Substitutions in a minibinder against the UPF0260 protein CMJ17_18230

The surface that the binder covers on CMJ17_18230, a UPF0260 protein from Pseudomonadota, comprises an exposed strand leading into an acidic loop, a helical stretch bearing tryptophans and further acidic residues, and parts of neighbouring loops. All structures and binding effects described here are computed, not measured.

Target sequence: MSRHKPFWRAKSLEQMTAQEWESLCDGCGLCCLVRFEDEDSGQVIPTRVHCRLFDPETCACSNYAERRKHVPDCIKLTPGNIAKLPWMPLSCAYRRLHEGKDLPAWHPLVTGDPESVHEAGVSIRGQTLNEDELADPEDAWSYAAWDLLEDRSGD

Starting binder, 66 residues: GIRIYNFFFPEGGDSWVLLVEKDMDTGRMIIWKIRLEPQGHNYKIRKQLVTEADVSPENRRKVEAL

This is the structural model for those sequences.
């Protein structure tokens, strides 16, 4: 109690305030990509095609509060559902903290700079196209990107 | 070491694609015919192992050139 640990080291995920919880998002954009899931293996293959609500310049959802109204299959992360989402990026703060790891050194909470995720080359900023730009939604498969499965934590 | 490269081709026009996994050390290829099934704005996929004889003539030429 008397030691000054940052909240993500001092609290369990369930103990965080809503503001603390939301601040864990690094803005990488990886969870907003169209993906393919193998029904037999459960393997997930991401693409460089982003959700129509995603703003590629801010790397954030353009309508976060009502996103599920427009994209019903968009998941809302909770402490209780993280383990059920194996498609989450290995660098994601929510996943890392759930697994007992610390935030990556480039995380905006660590650096004090919201641009650090982009400067570290972790985010998808500038690397994707909007799903609405596809002539056929199934053309997303031609943008499959196995490199996005790599651990971008840098540790 | 083992290096597997992935190549995708449209196949048949009924939400089917081919995935070719090529072992760059041996030249051996595994060919999957994949059905894409929409699930909201994402997809479920089902893979079927096939041989070059099962691939369309157009895509067979592409696979042979890999």
């Amino acid at each position: 109690m008397s030691r000054h640990k940052p909240f993500w080291r001092a609290k369990s995920l369930e103990q965080m305030t809503a503001q603390e919880w939301e601040s864990l998002c690094d803005g990488c954009g990886l969870c907003c990509l169209v993906r393919f899931e193998d029904e037999d293996s459960g393997q997930v293959i991401p693409t460089r095609v982003h959700c129509r609500l995603f703003d590629p310049e801010t790397c954030a959802c353009s309508n976060y509060a009502e996103r599920r109204k427009h994209v019903p299959d968009c998941i809302k992360l909770t402490p209780g559902n993280i383990a059920k989402l194996p498609w989450m990026p290995l660098s994601c703060a929510y996943r890392r903290l759930h697994e007992g790891k610390d935030l990556p050194a480039w995380h905006p909470l660590v650096t004090g700079d919201p641009e650090s995720v982009h400067e570290a080359g972790v985010s998808i900023r500038g690397q994707t196209l909007n799903e609405d730009e596809l002539a056929d939604p199934e053309d997303a498969w031609s943008y499959a990107a196995w490199d996005l499965l790599e651990d971008r934590s840098g540790d | 070491g083992i290096r597997i490269y992935n190549f995708f081709f449209p196949e048949g026009g009924d939400s089917w694609v081919l995935l070719v996994e090529k072992d760059m050390d041996t030249g051996r290829m595994i060919i999957w015919k994949i059905r894409l099934e929409p699930q909201g704005h994402n997809y479920k996929i089902r893979k079927q192992l096939v041989t070059e004889a099962d691939v369309s003539p157009e895509n067979r030429r592409k696979v042979e050139a890999l």

The binder's fourth strand pairs with the target backbone from Arg35 to Glu39, while its other strands face target Phe36, Glu138, Trp141 and Trp146. Each mutant carries one substitution in the template, meaning the best design so far, and is compared with it.

Phe9Ile changes a first-strand residue that only grazes target Trp141. If this substitution is made, the binder is predicted to bind about equally well, and the template stays. Ile9 has no lasting target contact. Binder Asn6, Ile34 and Ile45 gain contacts with target Trp141 while Pro10 loses its own, and Asn6 and Phe8 leave target Trp146, changes that may roughly cancel.

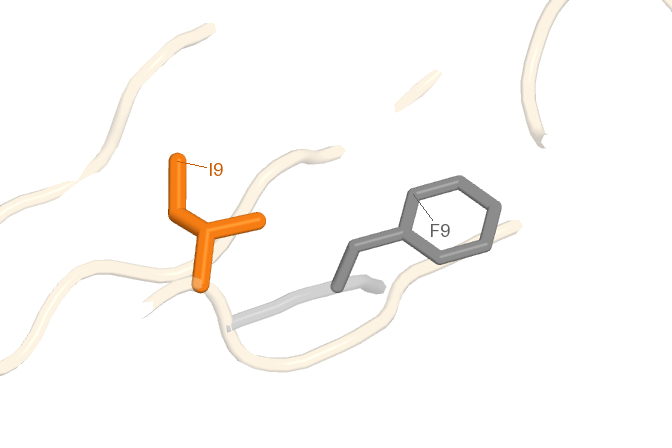
Phe9Ile, with the old binder laid onto the new pose, the old side chain gray and the new one orange; target residues, blue in other close-ups, are too distant to be drawn. In every panel, a dashed line is a polar contact in that particular model; the description keeps to bonds found in a majority of the models.

Tyr43Trp enlarges a fourth-strand residue that rests on target Val34, Phe36 and Glu138 and hydrogen-bonds to the backbone of Pro137 and Glu138. The predicted verdict is an improved binder, which becomes the template. Trp43 keeps the backbone pairing with target Arg35 and Glu37 and lies against Phe36, Pro137 and Glu138. Its broader ring probably covers this patch well enough to outweigh the lost tyrosine hydrogen bonds.

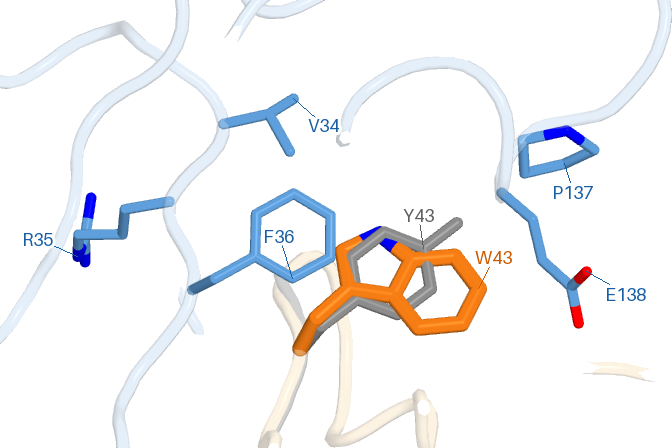
Tyr43Trp with target Val34, Arg35, Phe36, Pro137 and Glu138.

Ile45Glu puts a charge on the fourth strand, where isoleucine touches target Phe36 and Asp38 and pairs with the backbone of Glu37 and Glu39. For this mutant, we expect binding to be far weaker than the template's. No reliable bound arrangement emerges. A carboxylate is presumably a poor partner for an aromatic ring and is repelled by the acidic loop.

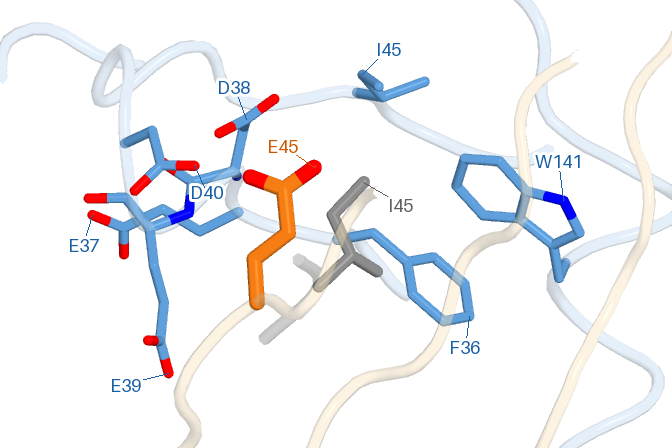
Ile45Glu laid onto the template's pose, with target Phe36, Glu37, Asp38, Glu39 and Trp141.

His41Asp alters the loop before the fourth strand, where histidine contacts target Val71 and Glu131, hydrogen-bonding to Glu131 and, through its backbone, to Asp73. With this substitution, the binder is predicted to bind far worse. The mutant cannot be placed on the target with confidence. Aspartate likely forfeits the ring's contacts while bringing negative charge close to target Asp73 and Glu131.

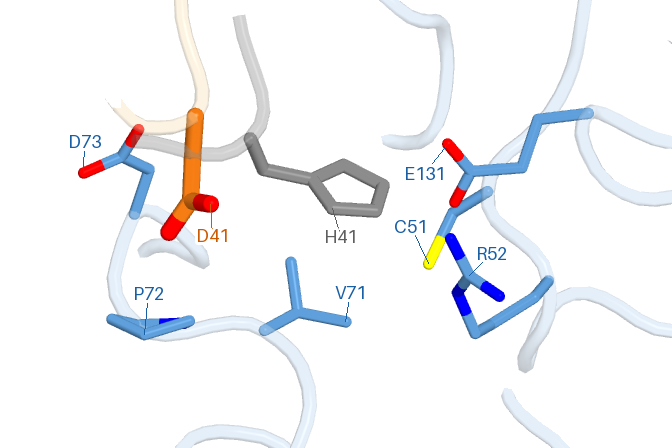
His41Asp with target Arg52, Val71, Asp73 and Glu131.

Ile45Val shortens the fourth-strand side chain that lies against target Phe36 and Asp38. The computed verdict is an impaired binder, and isoleucine stays. The bound position is uncertain. Since valine suits strands well, the likelier cause is a nonpolar side chain too small to cover target Phe36.

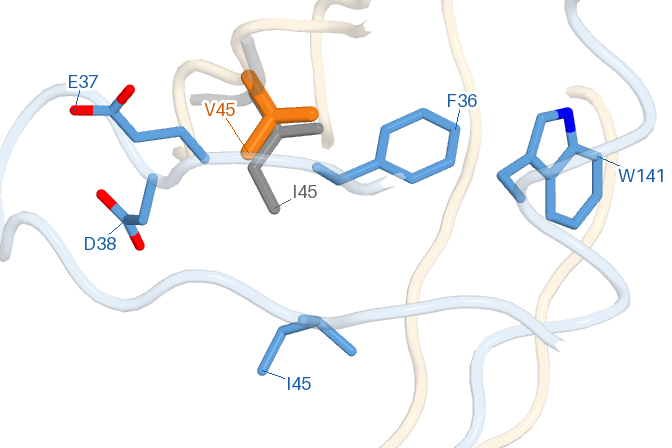
Ile45Val with target Phe36, Glu37, Asp38, Ile45 and Trp141.

Ile45Tyr offers the same target residues, Phe36 and Asp38, an aromatic ring. Here we expect binding on par with the template's, so the substitution is not kept. Tyrosine preserves those contacts and the backbone pairing, and also reaches Glu37, Ile45 and Trp141 of the target. Binder Ile4 gains target Trp146, but Phe8 leaves both target tryptophans and Lys44 loses its salt bridge to target Glu37. The site seems to have room for a ring, with losses elsewhere offsetting the added contact.

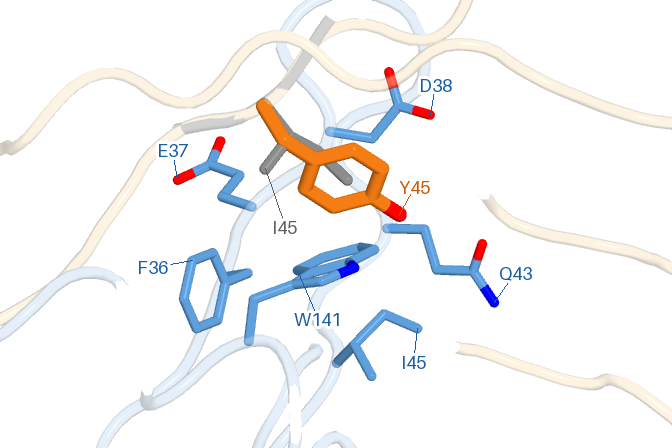
Ile45Tyr with target Phe36, Glu37, Asp38, Ile45 and Trp141.

Gly40Arg adds a long, positive side chain at a binder loop position that just brushes target Asp73. If it is made, predicted binding is far worse. No well-defined complex results, so contacts cannot explain the loss. The loop may need a backbone shape that glycine adopts easily, or may lack room for arginine.

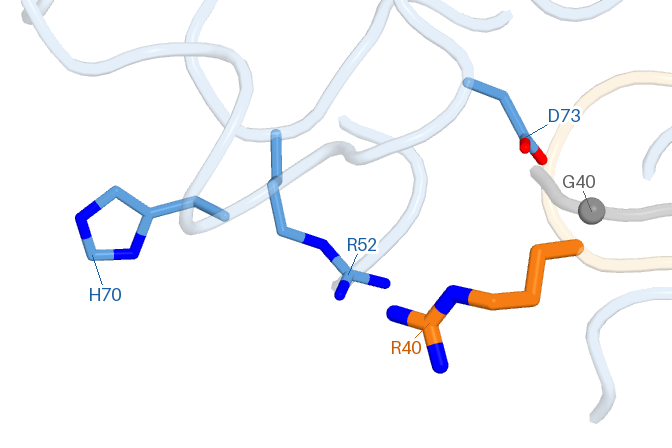
Gly40Arg with target Arg52, His70 and Asp73.

Ile34Arg replaces a third-strand residue that has no persistent target contact. The modelled verdict is an impaired binder. Arg34 only skims target Trp141, and although binder Ile45 gains target Glu37, Phe8 and Val17 lose Trp141, and Phe8 also loses Trp146. A charge here probably disturbs the nonpolar face that receives these target tryptophans.

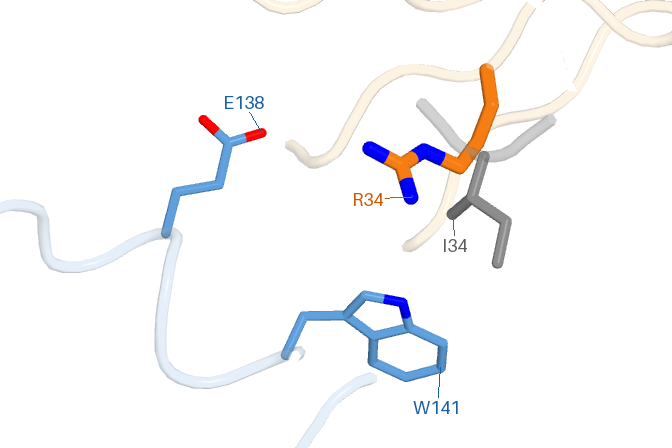
Ile34Arg with target Glu138 and Trp141.

Asn42His changes a fourth-strand residue that leans on target Arg35 and hydrogen-bonds to its backbone. We expect this mutant to bind about as well as the template, which is retained. Histidine keeps both interactions and adds a hydrogen bond to the Arg35 side chain. That bond may be worth little because it competes with water.

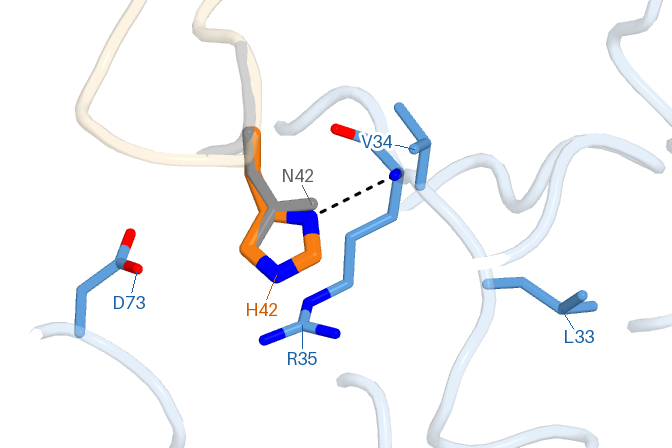
Asn42His with target Leu33, Val34, Arg35 and Asp73.

Glu37Arg reverses the charge of a third-strand residue lying close to the similarly charged target Glu39. With this change, the binder is predicted to bind far better, and the mutant becomes the template. Arg37 itself holds no steady contact, but binder Arg35 now forms a salt bridge with target Glu39. Binder Asn6 gains a hydrogen bond to target Trp141, and Phe8 exchanges target Trp146 for Glu138. Relief of repulsion, together with a more positive binder facing an acidic surface, is the likely explanation.

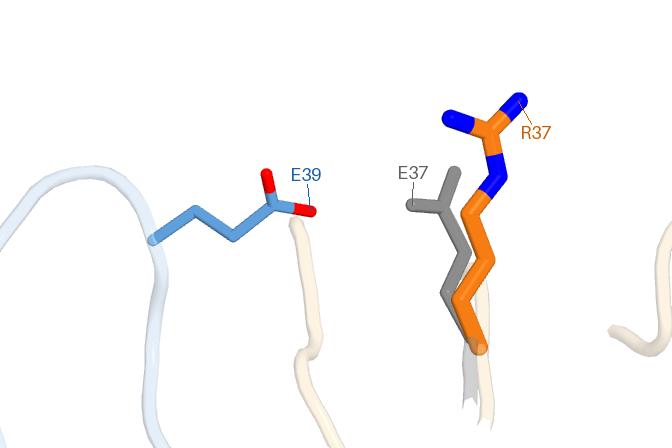
Glu37Arg with target Glu39.

Leu36Lys places a positive charge on the third strand, where leucine sits against target Phe36 and Trp141. The predicted verdict is a severely impaired binder, and leucine stays. Lys36 still touches Phe36 and forms a salt bridge with target Glu138, but leaves Trp141. The contacts just gained by binder Asn6, Phe8 and Arg35 disappear, while Arg37 pairs with target Glu39. Complementary charge apparently cannot replace nonpolar packing between the target's aromatic rings.

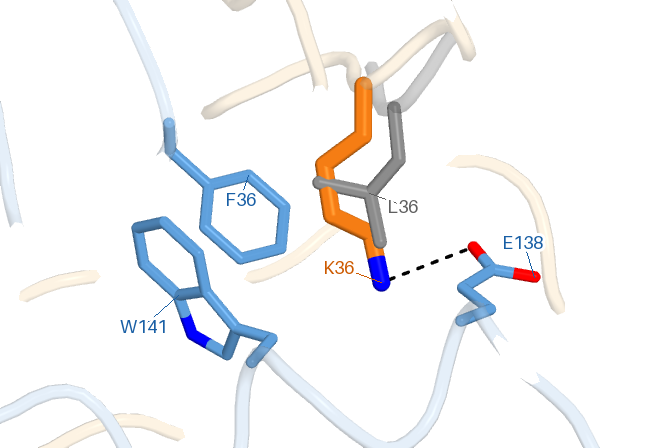
Leu36Lys with target Phe36, Glu138 and Trp141.

Leu19His introduces a polar ring on the second strand, where leucine touches target Trp141. For this mutant, we expect stronger binding than the template's, and it is carried forward. His19 hydrogen-bonds to Trp141 and lies against both Trp141 and Trp146, while binder Asn42 gains a hydrogen bond to target Asp73. Histidine plausibly suits tryptophan by offering both a flat surface and a polar partner.

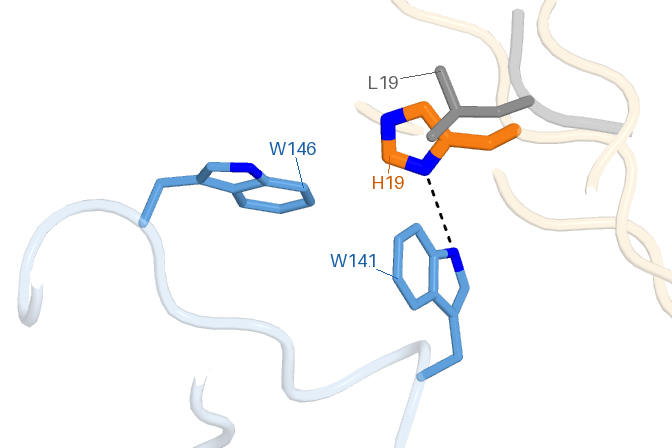
Leu19His with target Trp141 and Trp146.

Lys47Met removes the charge of a fourth-strand residue in marginal contact with target Asp38. If it is made, the binder is predicted to bind equally well, so the template is unchanged. Methionine is just as loosely engaged, and binder Asn42 loses its bond to target Asp73. The lysine's charge seems to contribute little at this edge of the interface.

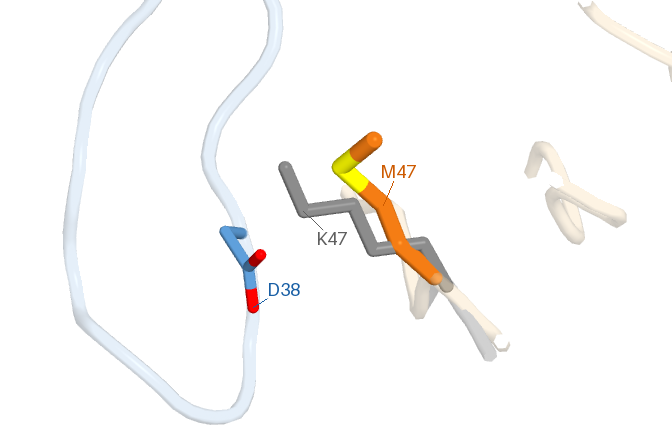
Lys47Met with target Asp38.

Arg35Asn replaces the binder's third-strand arginine, which forms a salt bridge with target Glu39. The computed verdict is an equivalent binder, which is not adopted. Asn35 makes no stable contact and binder Arg46 stops packing against target Asp40, but Arg37 takes over the bridge to Glu39. The neighbouring arginine thus appears able to compensate.

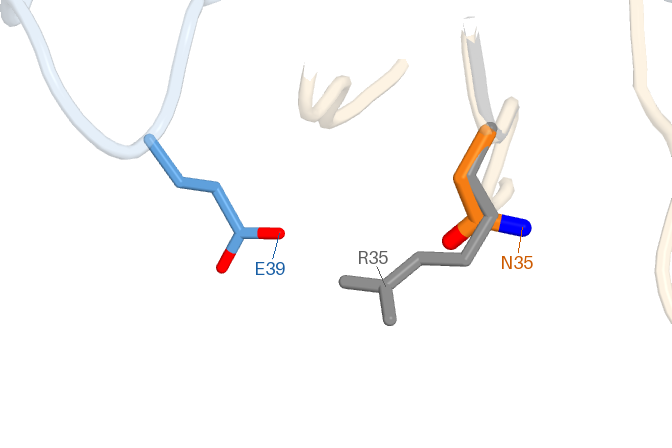
Arg35Asn with target Glu39.

Lys47Asn puts a short, neutral polar side chain where the fourth-strand lysine grazes target Asp38. We expect binding on par with the template's, and lysine stays. Asn47 hydrogen-bonds to Asp38, but a peripheral bond probably gains little over hydration, consistent with the tolerance of methionine here.

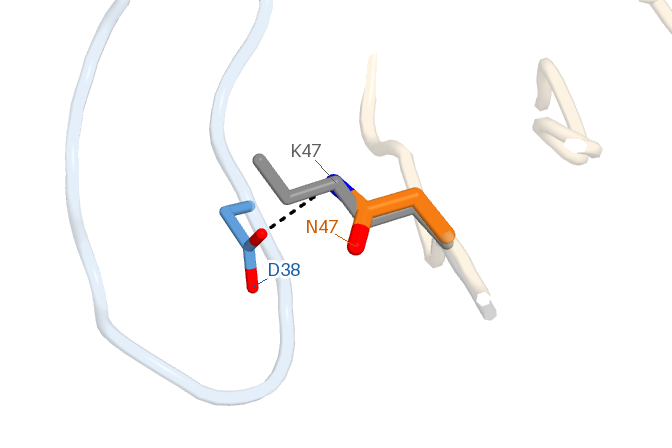
Lys47Asn with target Asp38.

Ile45Phe changes the fourth-strand isoleucine, which in this template touches target Phe36, Asp38 and Trp141. With this substitution, the binder is predicted to bind about equally well, and the template stands. Phenylalanine keeps those contacts and the backbone pairing and adds target Glu37 and Ile45. Binder Asn6 gains a hydrogen bond to target Ser142 and Leu36 gains contact with Trp141, whereas His19 and Lys44 lose their packing against target Trp146 and Glu37, respectively. As with tyrosine, the ring seems to redistribute contacts without net benefit.

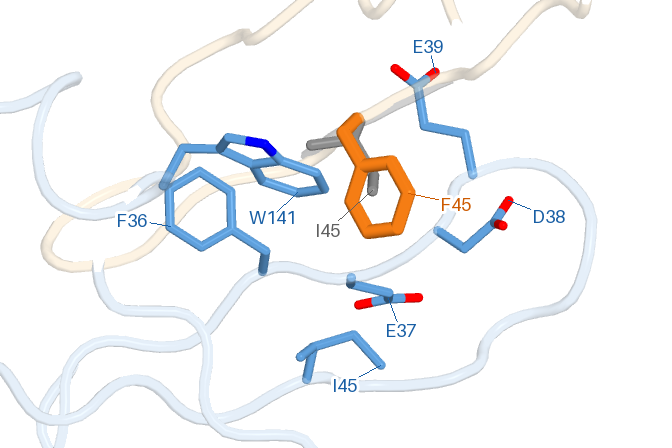
Ile45Phe with target Phe36, Glu37, Asp38, Glu39, Ile45 and Trp141.

The best design overall combines Leu19His, Glu37Arg and Tyr43Trp. It is predicted to bind far better than the starting binder, and its interface is modelled with confidence.

Final binder: GIRIYNFFFPEGGDSWVLHVEKDMDTGRMIIWKIRLRPQGHNWKIRKQLVTEADVSPENRRKVEAL

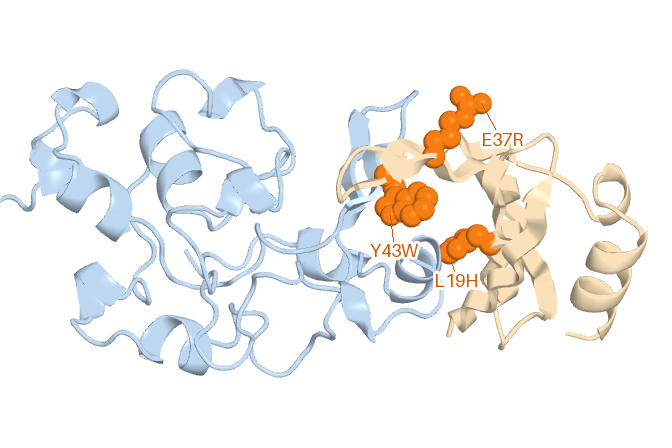
The whole final complex, with the target pale blue, the binder pale orange and the side chains from Leu19His, Glu37Arg and Tyr43Trp as orange spheres.

For this target, the predictions favor a binder strand that pairs with the backbone from target Arg35 to Glu39 and surrounds target Phe36 with substantial, largely nonpolar side chains. On the binder, that means tryptophan at position 43, leucine at 36 and isoleucine at 45, where phenylalanine or tyrosine serves about as well. Target Trp141 and Trp146 are best met by histidine at binder position 19, beside a nonpolar face formed by Phe8, Val17 and Ile34. Near the acidic loop, arginine is preferred to glutamate at binder position 37, while position 47, and position 35 when Arg37 is present, tolerate the changes tried. The predictions also favor keeping Gly40 and His41 in the binder loop. They argue against acidic residues at binder positions 37, 41 and 45, a smaller side chain at 45, and positive charges at 34, 36 or 40, however acidic the surrounding target surface.